# A nanobody interface on a Myb/SANT-like protein

A tryptophan on a helix, flanked by leucine and alanine side chains, is the most distinctive residue of the site considered here. It belongs to the target, a Myb/SANT-like DNA-binding domain-containing protein from *Pleurodeles waltl*, of which the sequence may represent a single domain.

Target sequence: MARVSGERAPAFTSEELERLVDGVLPQYRLIYGTPEQQVSANQKKGIWRAIAKDERTLGVYDRRSTHCRKRWEDLRRWARKTAEAQLGMASQ

Starting binder, a 116-residue nanobody (VHH): QLQLVESGGGLVQAGGSMRLSCAASGTRKYYVVGWHRQAPGKQRELVAKIDIFDTDRDDSVKGRFTISRDNTKNTVYLQMNSLKVEDTAVYYCAAASHTRDGKLYWGQGTQVTVSS

Here is the predicted structure of the unmutated complex.
Amino acid sequence: MARVSGERAPAFTSEELERLVDGVLPQYRLIYGTPEQQVSANQKKGIWRAIAKDERTLGVYDRRSTHCRKRWEDLRRWARKTAEAQLGMASQ
Amino acid sequence: QLQLVESGGGLVQAGGSMRLSCAASGTRKYYVVGWHRQAPGKQRELVAKIDIFDTDRDDSVKGRFTISRDNTKNTVYLQMNSLKVEDTAVYYCAAASHTRDGKLYWGQGTQVTVSS
């Protein structure tokens, strides 16, 4: 059984965020695209593992695929809410 | 800290094309989220918005303008085609910080002048 590894991992640094974005964007449609564009769940897991491996080459923290996926999903959620709120300023 | 720079404006003849650039320099704590413009005596108006993580989608409200993001840079572009004199305005990009609860930050703007 995996140990408690998610306990209080440090926040992503600016360099880690840049690497994360650069890793995910070319794969974006494969993960989040239409059903015809998306790859299988196993293939998505492979994508996140590769992103995490690339993150670890920065030497900052032992980022695992779940760290990267959760951070990306938070960033994505924030970005969409922010864009909608700001573009809808007359309707707020 | 935030260095938000628009560029690419200038004089262009009607019917022509122009591409504006917006860079949120420094760190990627700031993401460009759209383009607005303001003609003299008019209110600032939305031109195009982007989901900063969905680079295959544009959301141009003008039909002649296409917004895109360079995946290798924190840079967003506004491609303006079939320009008309009424497109003359100062064009601003807007950026947001994920640590700032959705507040918009504006660049200094870049002038686009379309001559007939």

Both chains are numbered sequentially, without an antibody numbering scheme. The tryptophan, target W78, initially lies against binder Y31 in CDR1 and H98 in CDR3. Binder F53 in CDR2 rests on the same helix, and framework L46 meets target L87 further along.

All structures and binding effects described here are computational estimates that experiments would have to confirm. Each round edits the working design, meaning the best variant so far, and is judged against it.

## CDR2 and the neighbouring CDR1 valine

Round 1 makes I52V, shortening a CDR2 isoleucine that only grazes target L25. Predicted binding is reduced, and the starting design stands. The variant cannot be placed reliably on the target, an effect that so marginal a contact does not readily explain.

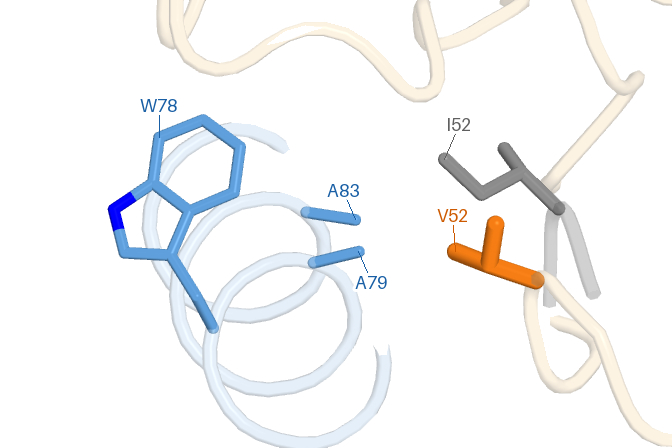
I52V near target W78, A79 and A83, with the old side chain gray, the new one orange and target residues blue. Throughout, dashed lines are the polar contacts of just the one model drawn; a bond that most other predictions lack is treated as absent in the text.

Round 2 is D51N+D101G. Binder D51 packs against target R80 and forms a salt bridge with it, while D101 in CDR3 has no stable partner. The pair is predicted to be helpful and enters the working design. N51 rests on target A79, G101 stays free, and binder D54 gains a salt bridge to target R76. Removing two negative charges may let the loops settle differently, but neither edit can be credited alone.

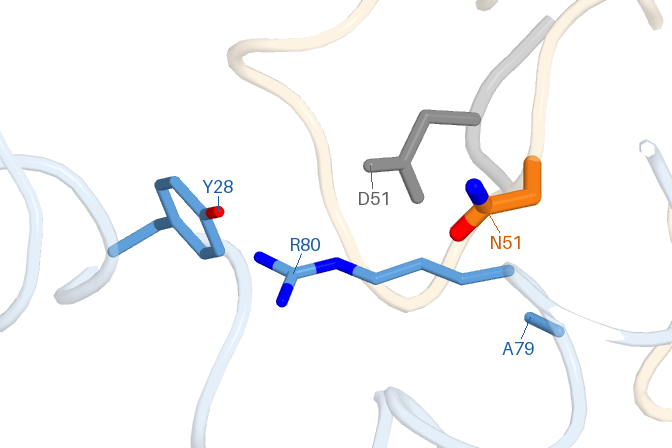
D51N with target Y28, A79 and R80.

In round 3, V32Q replaces a CDR1 valine nestled among target W78, A79, T82, A83 and L87. Predicted binding is greatly reduced, so valine stays. No dependable pose emerges, probably because a longer, polar side chain fits poorly in this close, largely nonpolar patch.

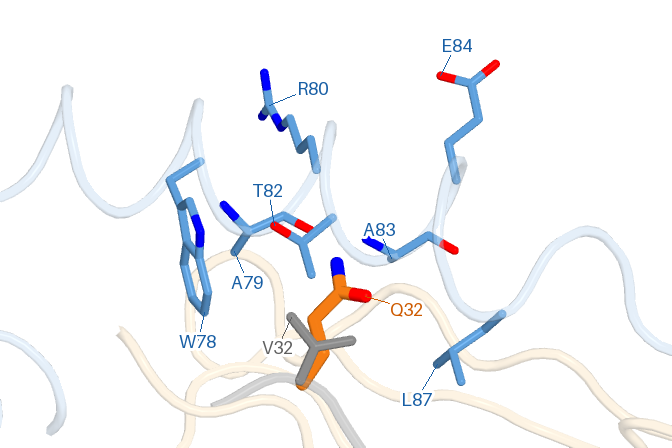
V32Q laid onto the earlier pose, among target W78, A79, T82, A83 and L87.

Round 4 combines F53Y+R57L+S97G. Binder F53 spans target V21, W72, L75, R76, W78 and A79; R57 sits near the like charge of target R80; and S97 brushes target W78. The combination is predicted to be harmful and is dropped. Y53 gains backbone hydrogen bonds with target Y28 and R76 but leaves W78. L57 has no lasting contact, and G97 still brushes the tryptophan. Binder K49 and L104 both lose target L87, so lost packing may outweigh the new bonds.

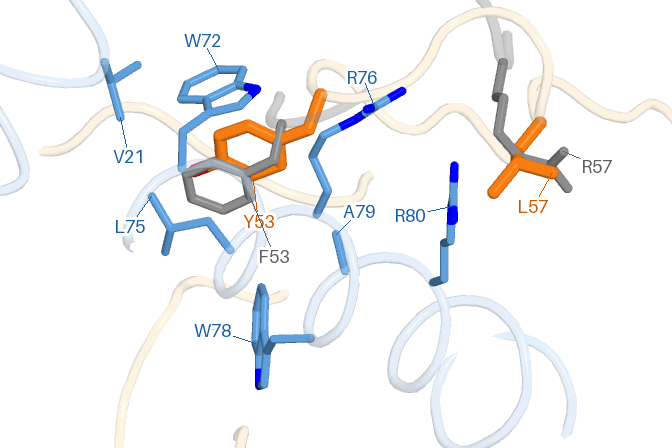
F53Y+R57L with target residues including W72, R76, W78 and R80.

## The helix end and the central face

Round 5 introduces V33T+K49F+L104W around target L87, which V33 grazes and the other two pack against. K49 also hydrogen-bonds to the backbone of target G88, and L104 contacts target Q86. Predicted binding is reduced, and none is kept. In a shifted pose, T33 is disengaged, F49 meets target A83, and W104 meets target T82, Q86 and M89. The two rings may displace the binder from the leucine.

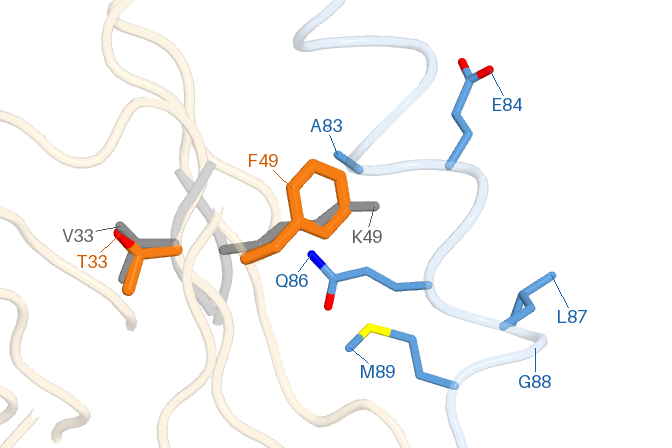
K49F+V33T near target A83, Q86, L87 and G88.

Round 6, V32Y+D54W, alters the valine in the patch between target W78 and L87, along with an aspartate that hydrogen-bonds to target Y28 and pairs with R76 and R80. The change is predicted to be very harmful and is discarded. No convincing complex is modelled. Crowding at position 32 would agree with the glutamine result, although the lost salt bridges could matter too.

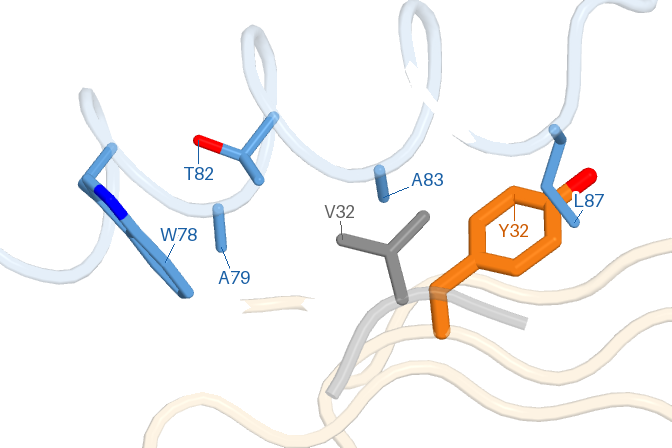
V32Y among target W78, A79, T82, A83 and L87.

With I52T, round 7 revisits the isoleucine, now in glancing contact with target V21 and L25. Predicted binding is reduced, and I52 remains. T52 actually packs against target L25, and binder Y31 gains target V21, so the contacts do not explain the loss. Taken with I52V, it suggests a preference for a larger hydrophobic residue.

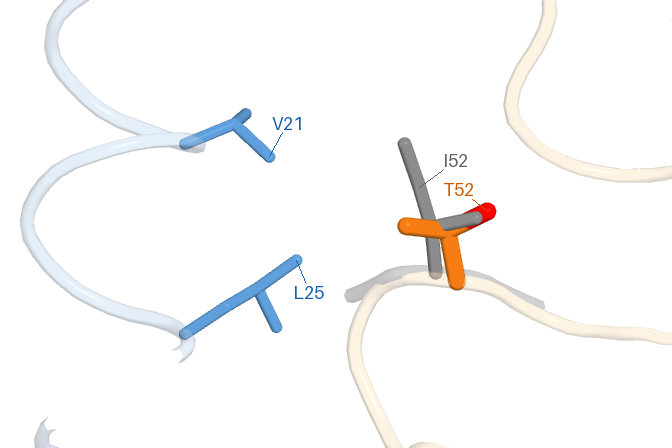
I52T beside target V21 and L25.

Round 8 makes S97D+L104Y in CDR3, where the serine skims target W78 and the leucine lies on target Q86 and L87. The pair is predicted to be harmful and is set aside. Its placement on the target is uncertain. Either a charge near the tryptophan or a bulkier ring at the helix end could be responsible.

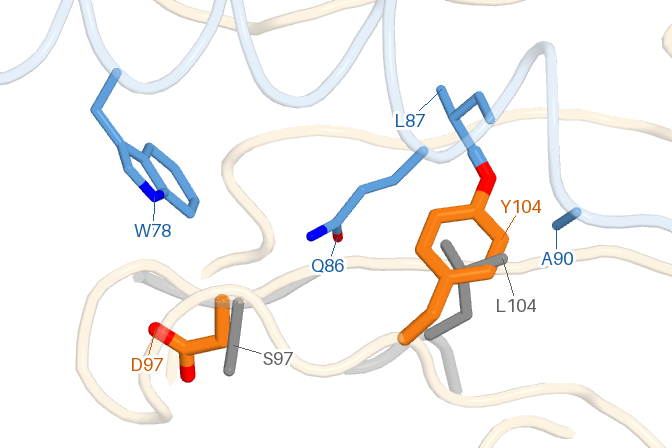
L104Y+S97D with target W78, Q86, L87 and A90.

## The CDR2 and CDR3 loops

Round 9 applies I52F+T55E+D56V. Binder I52 lightly touches target V21 and L25, T55 and D56 both lie against target Y28, and D56 forms a salt bridge with target R29. Predicted binding is essentially unchanged, and the working design is retained. F52 reaches target W72, L75 and A79, E55 pairs with target R80, and V56 is left without a partner. Binder F53 loses target L75 and W78, so gains and losses plausibly cancel.

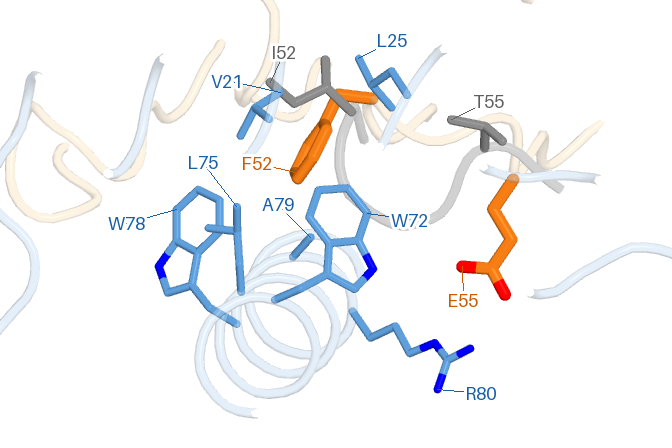
I52F+T55E with target residues including W72, L75, A79 and R80.

In round 10, G101A adds a methyl group at a CDR3 position with no persistent target contact. The edit is predicted to be harmless, but brings no gain and is not adopted. Despite some rearranged contacts elsewhere, A101 also stays clear of the target, which probably explains the tolerance.

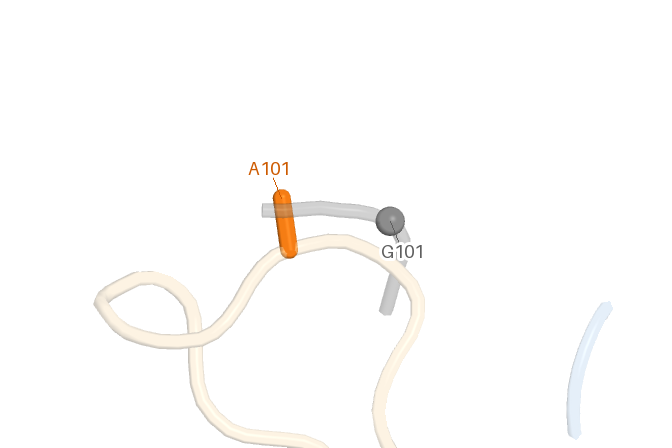
G101A, with no target residue near enough to draw.

Round 11 tests S97F+H98M. Binder S97 is at the fringe of target W78, while H98 packs against target L75 and W78 and hydrogen-bonds to R71. Predicted binding is reduced, so both original residues stay. F97 finds no steady partner, and M98 merely grazes target L75. Losing the histidine's contacts without replacement is a likely cost, though the edits are not separated.

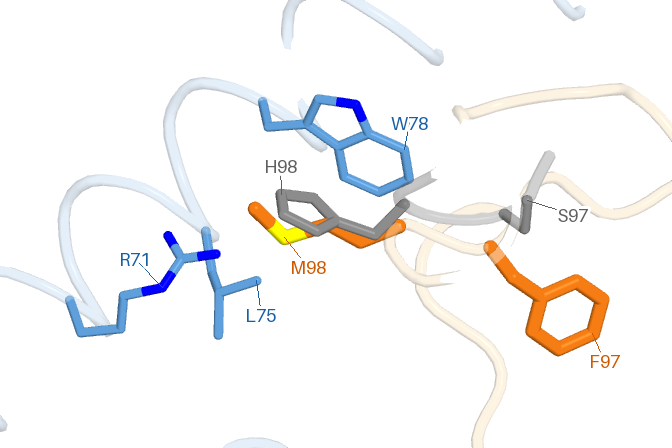
H98M+S97F near target R71, L75 and W78.

Round 12 makes F53L, replacing the ring that covers target V21, W72, L75, R76, W78 and A79. Predicted binding is improved, and L53 is carried forward. Leucine keeps all those partners except W78, while binder Y31 gains target V21 and L75. The smaller hydrophobic side chain may leave the tyrosine room to settle against the target.

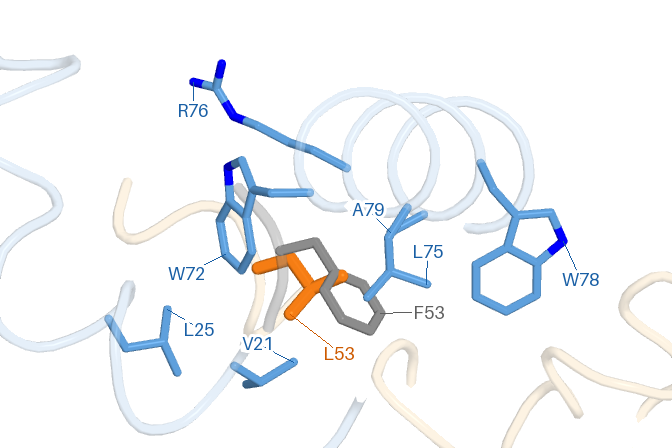
F53L among target V21, W72, L75, R76, W78 and A79.

Round 13, N51V, changes the asparagine resting on target A79. Predicted binding is about unchanged, and N51 is kept. V51 contacts target A79 and R80 in a shifted pose, where binder I52 gains target W72, R76 and A79, and binder L53 loses target V21, W72 and L75. The loop appears to trade one packing arrangement for a comparable one.

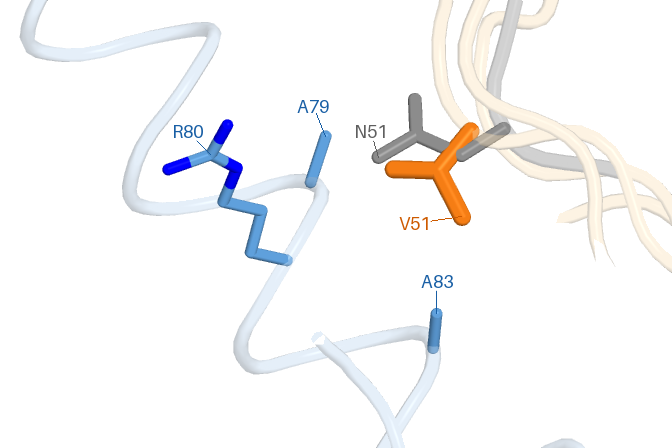
N51V with target A79, R80 and A83.

## CDR3 along the tryptophan helix

Round 14 combines N51D+A96V+H98I. Beforehand, N51 touches target A79, A96 touches target W78, and H98 engages target R71, L75 and W78. Predicted binding is greatly improved, and all three edits join the working design.

The binder repositions, with D51 forming a salt bridge to target R76, V96 meeting target L87, and I98 meeting target A79. Binder Y31 gives up target V21 and L75, but binder Y30 now lies on target E18 and V21 and hydrogen-bonds to D22. The benefit may come from the new arrangement as a whole, and no single edit is isolated. The return of aspartate at position 51 suggests that a residue's value depends on its surroundings.

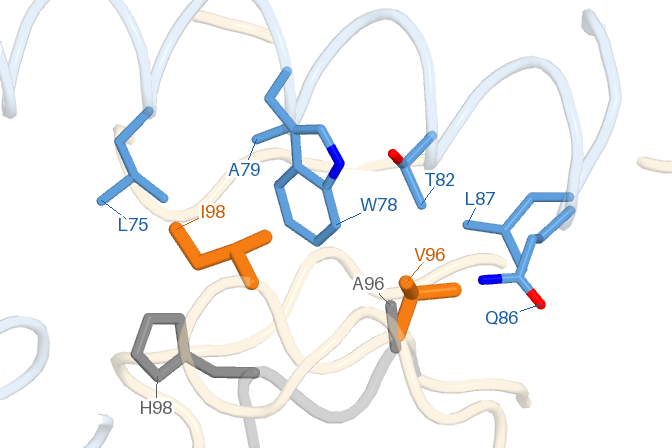
H98I+A96V, with the old binder laid onto the new pose, near target W78, A79 and L87.

In round 15, I98T puts a smaller, polar residue in place of the isoleucine on target A79. The edit is predicted to be very harmful, and I98 stays. The variant has no well-defined pose. Since both side chains are β-branched, it is probably isoleucine's nonpolar bulk that this arrangement needs.

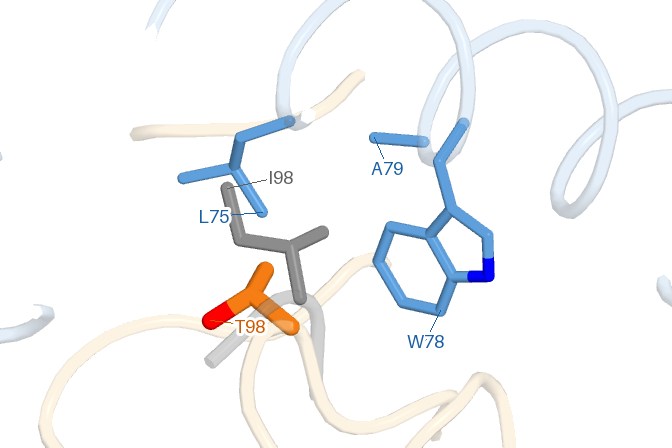
I98T beside target L75, W78 and A79.

Round 16 makes G102V at a glycine whose backbone hydrogen-bonds to target Q86. Predicted binding is sharply reduced, and glycine is retained. V102 packs against target W78, T82 and Q86, but the pose moves and framework L46 loses target G88, M89 and A90. The added side chain seems to act as a wedge, at a cost that new framework contacts with target S91 do not repay.

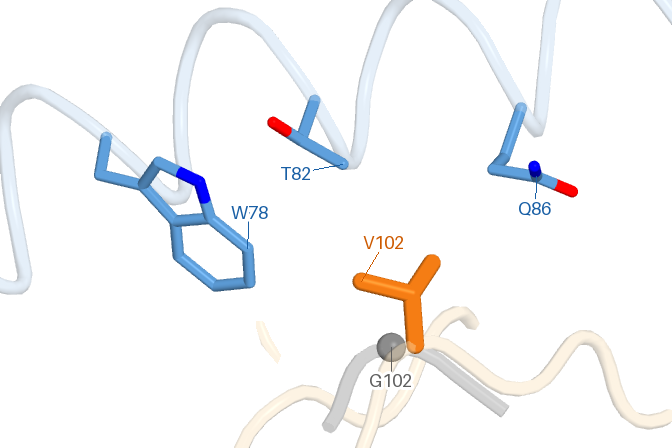
G102V against target W78, T82 and Q86.

## The charged margins

Round 17 is L53D+D56Q. In the current pose, L53 lies on target L25 and Y28, and D56 forms a salt bridge with target R76. The pair is predicted to be harmless, though it is not carried forward. D53 keeps target Y28, while Q56 makes no stable contact. Position 53 may have become more peripheral since the pose changed, and binder D51 still offers target R76 a partner.

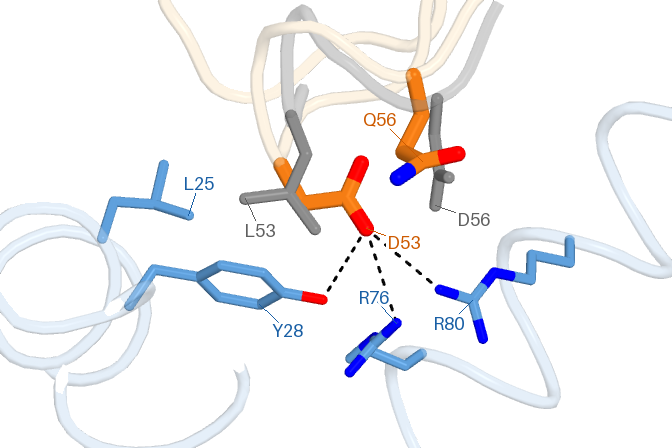
L53D+D56Q with target L25, Y28, R76 and R80.

Round 18, Y30K, replaces the CDR1 tyrosine that covers target E18, V21 and D22 and hydrogen-bonds to the last of these. Predicted binding is reduced, so tyrosine stays. K30 touches target V21 and forms a salt bridge with D22, but binder K29 loses its own bridge to that residue. The edit apparently just relocates a charge pair while sacrificing the ring's packing.

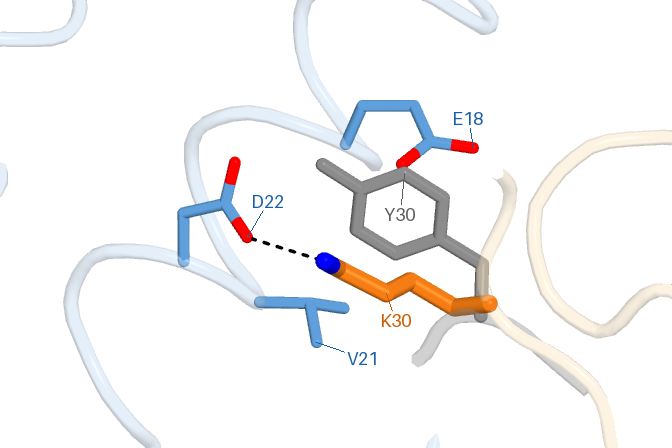
Y30K facing target E18, V21 and D22.

## The interface as a whole

The best design overall is the working design from round 14, which differs from the start by F53L+A96V+H98I+D101G. Its predicted binding is greatly improved over the start, and its interface is modelled with confidence.

Final sequence: QLQLVESGGGLVQAGGSMRLSCAASGTRKYYVVGWHRQAPGKQRELVAKIDILDTDRDDSVKGRFTISRDNTKNTVYLQMNSLKVEDTAVYYCAAVSITRGGKLYWGQGTQVTVSS

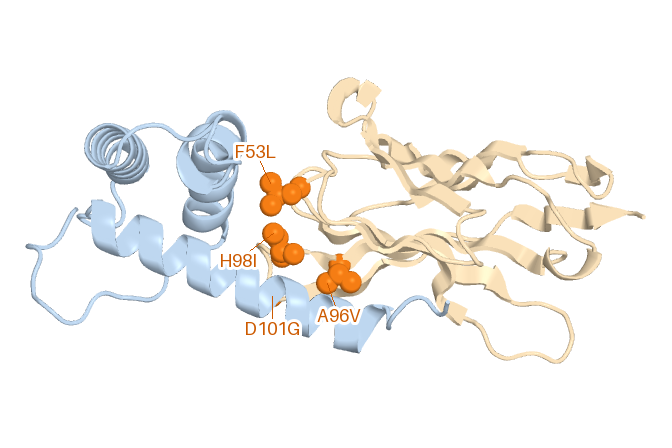
The final complex, with the target pale blue, the binder pale orange and side chains that differ from the start as orange spheres.

The predictions favor compact aliphatic side chains along the tryptophan-bearing helix: binder I98 on target A79, binder V32 on target A83 and L87, and binder V96 on that same leucine. Glycine suits binder position 102, where the backbone bonds to target Q86, while framework H36 and L46 hold the helix end. On the other target helix, the preference is for a large hydrophobic residue at binder position 52, near target V21 and L25, and a tyrosine at binder position 30. Salt bridges border this packing, joining binder K29 to target D22, binder R100 to target E18, and binder D51 and D56 to target R76.

The models argue against long polar or aromatic residues at binder position 32, smaller residues at 52, threonine at 98, valine at 102 and lysine at 30. Combinations with aromatic residues at 104 also fare poorly. Position 101 accepts glycine or alanine, and positions 53 and 56 tolerate the polar pair tested in the final pose. Overall, predicted binding favors close nonpolar fit bordered by complementary charges, and a new contact has to be weighed against those it displaces.